User: The target is bacterial S-adenosylmethionine decarboxylase: MKIHDQYIDLAPTIIRKRLVIEGISSETFTKESMNKYMIELSKLMNMTIVSEPSFNFDIKYGLSSYMCWKESGMHIYTWEKNNDRPNFFSIDIYTCKDFDVSNIIKFTSNSFSIEELTWKY

The starting design is a 66-residue minibinder: SVSERQLRSVMRQLARSGERDGGFRFVRQMFGSKAERRFRRAYRRAKPKSMRAFIRLFAREVRELN

The two are predicted to dock like this:
Amino acid sequence: MKIHDQYIDLAPTIIRKRLVIEGISSETFTKESMNKYMIELSKLMNMTIVSEPSFNFDIKYGLSSYMCWKESGMHIYTWEKNNDRPNFFSIDIYTCKDFDVSNIIKFTSNSFSIEELTWKY
Amino acid sequence: SVSERQLRSVMRQLARSGERDGGFRFVRQMFGSKAERRFRRAYRRAKPKSMRAFIRLFAREVRELN
């Protein structure tokens, strides 16, 4: 068994793409708005939907969602605004398929009442 | 819609927390602002005097929204 101390790409010919998108919205995400976003993003990215988005609610943290694609999937967590934090969301995308980062960010920026948006590719 | 399993999970969370705000938040996030306003009107009419009474009202409203 060999464990590397730092990240090394053990399989350079295998496509593994990750994108983190986070933002602050003037409005709380709802099941309806998240579902619409996830379905439309799937189509934008030309992903094969394996199942409809599934949702989980935690009274402390709020609404979260997961969606599986044939090519991998995505996760969204939301935090509803309170005295200590804004309406915040964090989106993780993982796929074995190439995608256009700029296209996804533009779509996301226009999908909600977003005040601030950041991303890491 | 909300499954019975998910509804009972949230009811247990409300009971443990003792915080009624979570019920209003759940309705808002799962069914939207109009549903939340309807639930708040029902809440004002019923004036539940205990968390148990609040949870019963919450569950009834969620089931009707489904």

Where do they meet?

Advisor: The target offers a hydrophobic patch of strand residues Phe55, Phe57 and Leu63 and loop residue Ile59. Nearby are its loop residues Thr28, Phe29, Thr30 and Glu80, and helical Lys31. The binder engages mainly through helices 1 and 2. All structures and binding outcomes here are predicted, not measured. Each trial modifies the best design so far, called the reference.

User: Quick check on p.Gly22Lys, p.Arg25Tyr and p.Gln29Thr in helix 2: gain, loss, or wash?

Advisor: A predicted loss. Lys22 rests against target Ile59, but Tyr25 gives up arginine's salt bridge to target Glu80 and hydrogen bond to the Ile59 backbone. Thr29 also drops the hydrogen bond to target Phe29. These polar losses may outweigh the added packing.

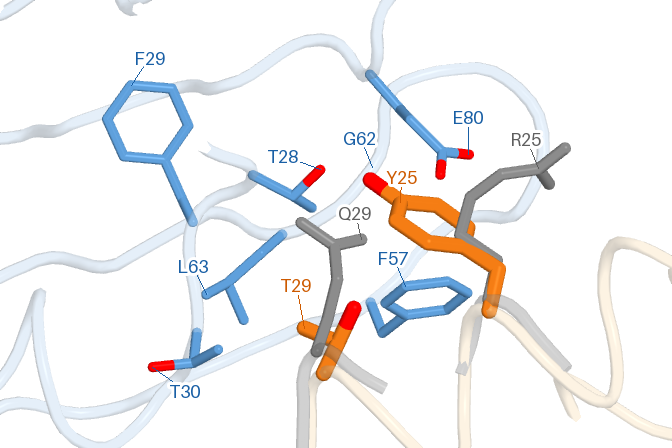
Binder p.Gln29Thr and p.Arg25Tyr near target Phe29, Phe57 and Glu80, with old side chains gray, new ones orange and target residues blue. Only one of the repeated predictions is pictured each time, with dashes for its possible hydrogen bonds; some don't hold up in repeat predictions, and the text doesn't count them.

User: Classify p.Ser1Thr, p.Leu14Pro and p.Phe26Tyr together: enhancing, neutral, or detrimental?

Advisor: Strongly detrimental to predicted affinity. In the reference, loop residue Ser1 forms a backbone hydrogen bond with target Lys31, while Leu14 and Phe26 meet target Ile59 and Phe57. The variant cannot be placed reliably, so its contacts are unknown. Proline may disrupt helix 1, though its effect is not isolated.

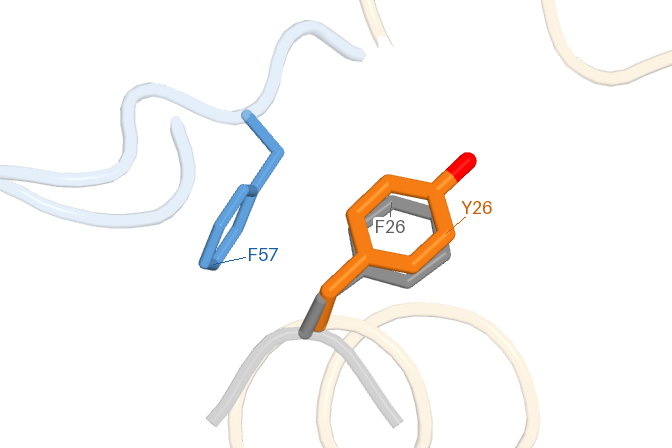
Binder p.Phe26Tyr beside target Phe57.

User: True or false: combining p.Val27Ile, p.Met30Phe and p.Glu64Arg strengthens binding.

Advisor: False; predicted binding is essentially unchanged. In helix 2, Met30 lies against target Lys31, and Phe30 additionally reaches target Phe55, Phe57 and Leu63, with no net benefit. Binder positions 27 and 64 make no lasting target contact before or after.

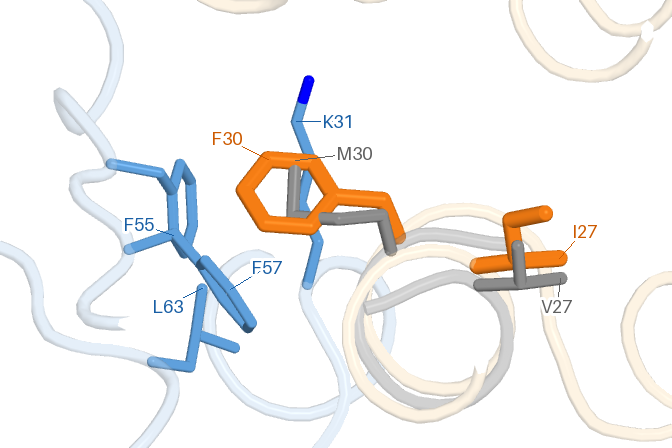
Binder p.Met30Phe and p.Val27Ile with target Lys31, Phe55, Phe57 and Leu63.

User: Describe how the p.Phe26Leu variant binds compared with the reference.

Advisor: It is expected to bind about as well. Leucine keeps this helix 2 position against target Phe57 and adds target Ile59, while neighboring contacts come and go. An aromatic ring seems dispensable here, but the replacement is not kept.

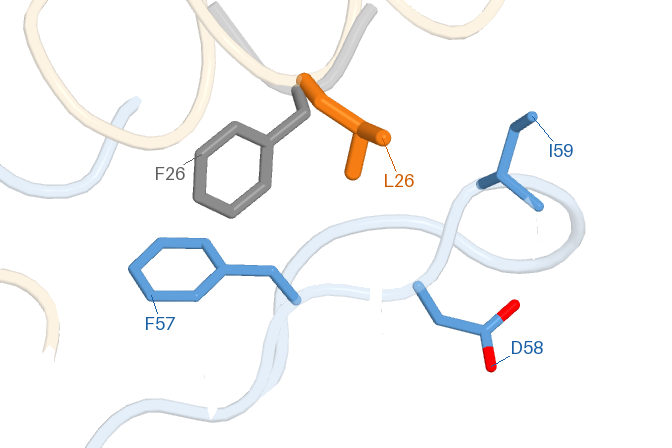
Binder p.Phe26Leu near target Phe57 and Ile59.

User: Would swapping the reference for the p.Ser1Gln, p.Arg25Tyr and p.Met30Trp variant improve our hit?

Advisor: No, a predicted setback. Trp30 spreads beyond target Lys31 onto the hydrophobic patch, but Gln1 only grazes that lysine. Tyr25 touches target Glu80 without arginine's salt bridge or its bond to target Ile59. Extra aromatic surface apparently cannot make up for the missing polar interactions.

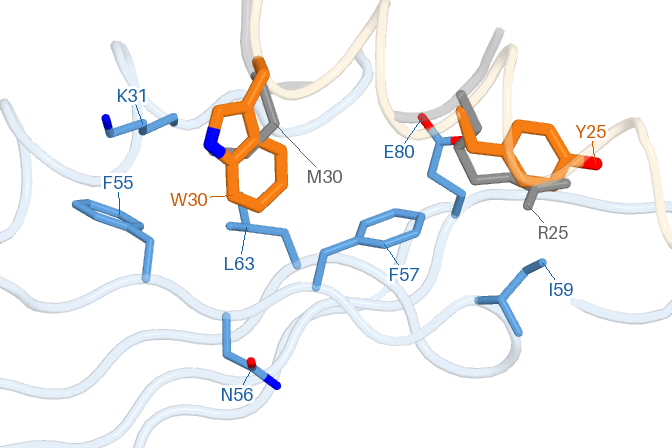
Binder p.Met30Trp and p.Arg25Tyr with target Lys31, Phe57, Ile59 and Glu80.

User: Gain, loss, or wash for p.Ser1Ala, p.Gln13Asn and p.Phe26Tyr?

Advisor: A computed loss, with no dependable bound arrangement. In the reference, Gln13 in helix 1 lies against target Ile59 and hydrogen-bonds to its backbone. Asparagine may be too short for that, but the other replacements also alter residues that meet target Lys31 and Phe57.

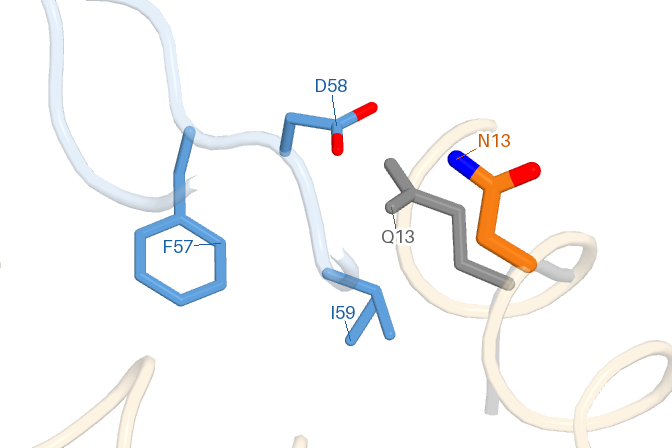
Binder p.Gln13Asn near target Phe57, Asp58 and Ile59.

User: Is the combination of p.Val10Pro, p.Gln13Leu and p.Arg28Glu enhancing, neutral, or detrimental?

Advisor: Severely detrimental in the prediction. The new contacts cannot be determined, but each replacement is suspect. Proline could distort helix 1, leucine cannot supply Gln13's side-chain hydrogen bond, and glutamate puts a negative charge where Arg28 pairs with target Glu80.

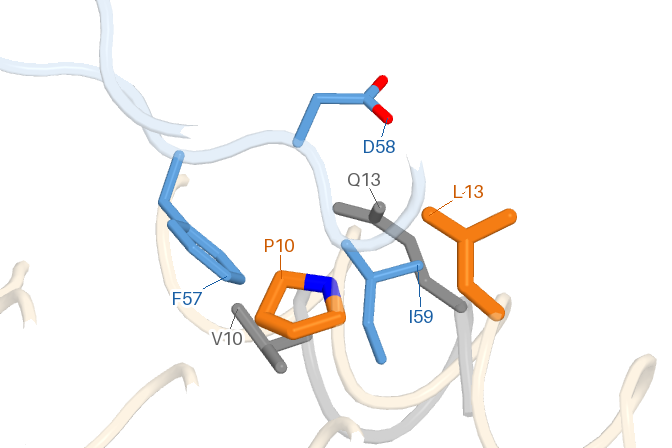
Binder p.Gln13Leu and p.Val10Pro near target Phe57 and Ile59.

User: True or false: p.Leu14Val, p.Arg25Ile and p.Gln29Met together tighten binding.

Advisor: False; modelled binding gets weaker, and the binder's placement is uncertain. Valine shortens a side chain that meets target Ile59. Isoleucine and methionine lack the polar groups with which Arg25 and Gln29 engage target Glu80, Ile59 and Phe29, which may explain the decline.

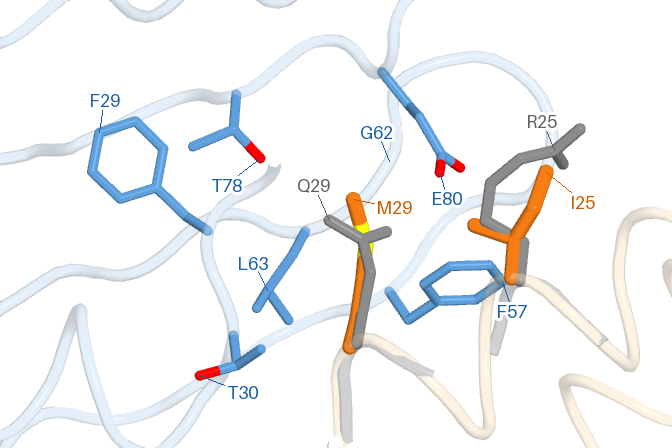
Binder p.Gln29Met and p.Arg25Ile with target Phe29, Phe57, Leu63 and Glu80.

User: How does the variant with p.Gln13Asn, p.Leu14Asp and p.Phe26Ile compare with the reference?

Advisor: It is predicted to bind far more weakly, so the starting design remains the reference. The original residues cover target Ile59 and Phe57, and no trustworthy complex emerges for their replacements. Aspartate's charge could be costly beside that hydrophobic surface, though any of the three may contribute.

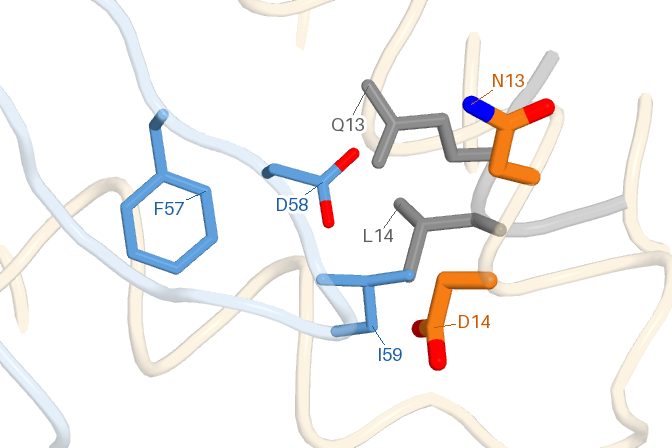
Binder p.Gln13Asn and p.Leu14Asp near target Phe57, Asp58 and Ile59.

User: Quick check on p.Val10Phe: gain, loss, or wash?

Advisor: A predicted gain, and this becomes the reference. Val10 in helix 1 only brushes target Phe57, whereas phenylalanine settles against both Phe57 and Ile59. Binder Gln29 and Met30 also gain contact with Phe57, while Leu14 leaves target Ile59 and Met30 leaves target Lys31. The larger ring probably covers hydrophobic surface that valine cannot reach.

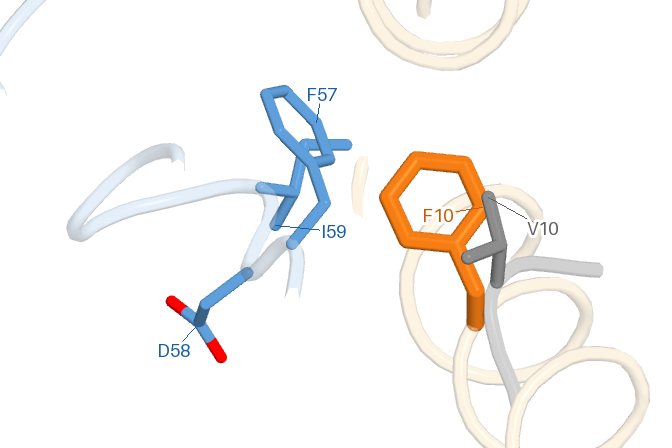
Binder p.Val10Phe near target Phe57 and Ile59.

User: Classify p.Met30Phe alone: enhancing, neutral, or detrimental?

Advisor: Neutral for computed affinity, so Met30 stays. Methionine now touches target Phe57, and phenylalanine adds target Lys31, Phe55, Asn56 and Leu63, while binder Ser1 loses its bond to Lys31. Again, broader contact at position 30 brings no evident advantage.

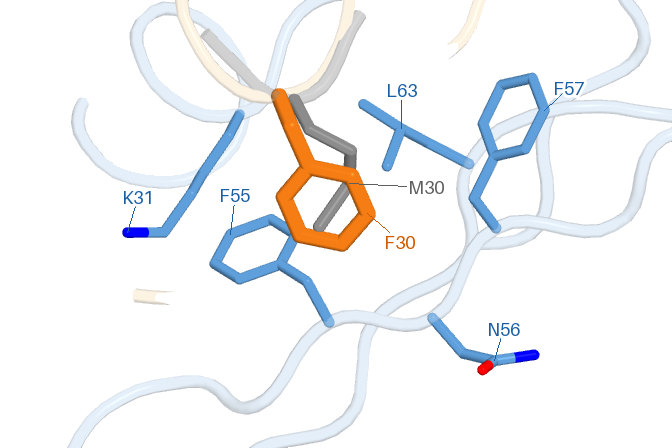
Binder p.Met30Phe with target Lys31, Phe55, Phe57 and Leu63.

User: True or false: p.Arg38Glu strengthens binding.

Advisor: False; predicted binding gets much weaker. Neither residue at this helix 3 position keeps contact with the target. Elsewhere, Met30 leaves target Phe57, Gln13 bonds to that residue's backbone, and Ser17 meets target Ile59. These shifts do not explain so large a drop. The charge reversal might affect the binder's fold or longer-range electrostatics.

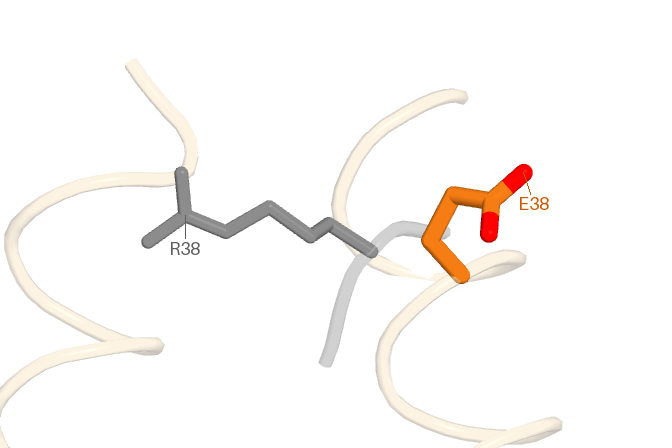
Binder p.Arg38Glu, with no target residue near enough to draw.

User: Would adopting p.Phe10Leu, p.Gln13Ser and p.Arg25Val improve our hit?

Advisor: No, a large predicted setback. Leu10 still meets target Phe57 and Ile59, and Ser13 and Val25 still touch the target. However, both lose their hydrogen bonds to the Ile59 backbone, and the salt bridge to target Glu80 disappears. Binder Ser1 and Gln6 lose hydrogen bonds too, suggesting that packing alone is insufficient.

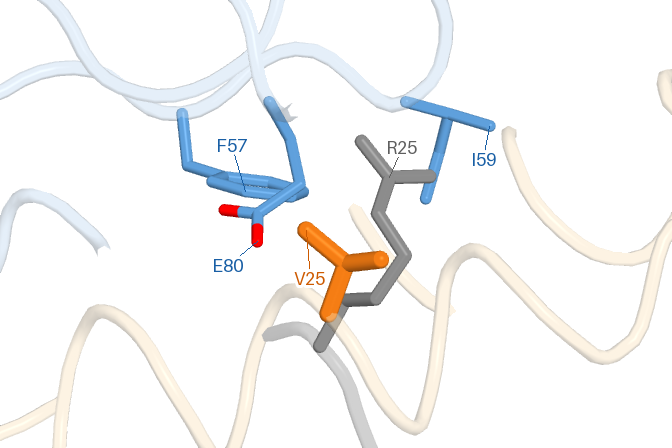
Binder p.Arg25Val near target Phe57, Ile59 and Glu80.

User: Gain, loss, or wash for p.Gln6Glu, p.Gln29Ala and p.Lys34Ala?

Advisor: A large predicted gain, and all three join Phe10 in the reference. In helix 1, Glu6 loses glutamine's hydrogen bond to the target's Phe55 backbone. Ala29 keeps the backbone bond with target Lys31 and contact with Phe57, but gives up target Thr28, Phe29 and Leu63. Position 34 in helix 3 stays off the interface, and Arg28 loses its salt bridge to target Glu80.

These losses do not explain the improvement. Alanine may stabilize the helices or ease crowding at position 29, but no single replacement can take the credit.

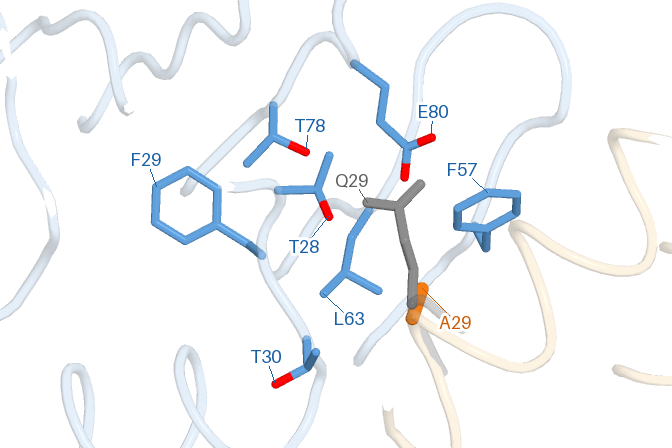
Binder p.Gln29Ala with target Thr28, Phe29, Phe57 and Leu63.

User: Is the set p.Phe26Leu, p.Arg28Tyr and p.Ala29Gln enhancing, neutral, or detrimental?

Advisor: Strongly detrimental to modelled affinity. Tyr28 trades arginine's hydrogen bond to target Thr28 for packing against Thr28 and Thr30. Gln29 adds a hydrogen bond to target Glu80, and Leu26 stays on target Phe57. Meanwhile, Phe10 loses target Ile59 and Arg25 loses target Phe57, so the altered helix 2 may seat less well on the patch.

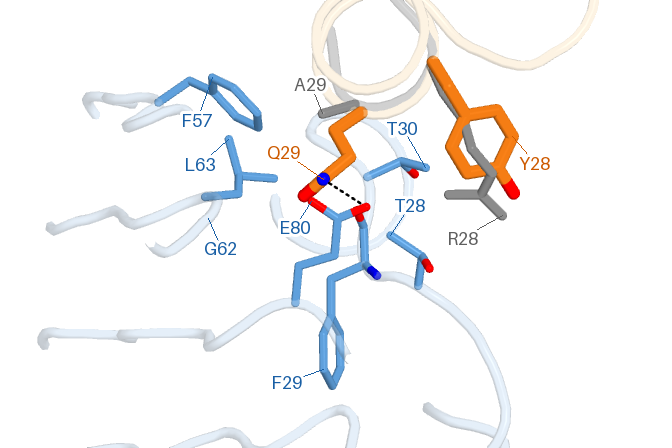
Binder p.Ala29Gln and p.Arg28Tyr with target Thr28, Thr30, Phe57 and Glu80.

User: How does the p.Arg25Lys variant bind compared with the reference?

Advisor: Far more weakly, by prediction. Arg25 lies against target Phe57, hydrogen-bonds to the Ile59 backbone and pairs with Glu80. Lysine only skims Phe57 and Glu80, and a renewed salt bridge from binder Arg28 to Glu80 does not compensate. Since the charge is unchanged, arginine's reach and flat guanidinium group, which can donate hydrogen bonds in several directions, probably matter.

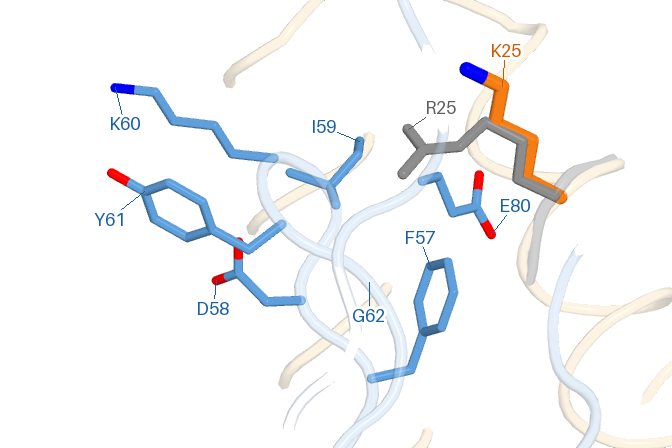
Binder p.Arg25Lys near target Phe57, Ile59 and Glu80.

User: Which design is best overall?

Advisor: The one carrying p.Gln6Glu, p.Val10Phe, p.Gln29Ala and p.Lys34Ala. It is predicted to bind far better than the start, with a confidently modelled interface: SVSERELRSFMRQLARSGERDGGFRFVRAMFGSAAERRFRRAYRRAKPKSMRAFIRLFAREVRELN

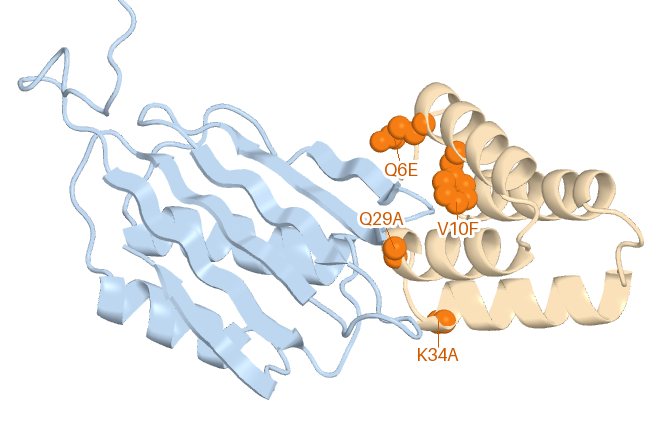
The whole final complex, with the target pale blue, the binder pale orange and side chains that differ from the start as orange spheres.

User: What does this target want from a binder?

Advisor: The predictions favor hydrophobic cover over target Phe57 and Ile59, flanked by well-placed polar groups. On the binder, the clearest preferences are phenylalanine over valine at position 10 and arginine at 25, where even lysine falls far short. Position 26 takes phenylalanine or, in the starting design, leucine. Gln13 seems worth keeping for its bond to the target's Ile59 backbone, although it is only ever replaced alongside other residues.

At the edge, binder Ser1 and Ala29 hold target Lys31 through backbone hydrogen bonds, and Arg28 bonds to target Thr28. The small Ala29 is favored as a set with Glu6 and Ala34.

The predictions argue against replacing binder Arg25 or reversing the charge at Arg38 and, less directly, against proline in helix 1 or aspartate at 14. Larger aromatics at binder position 30 add contact without a predicted gain.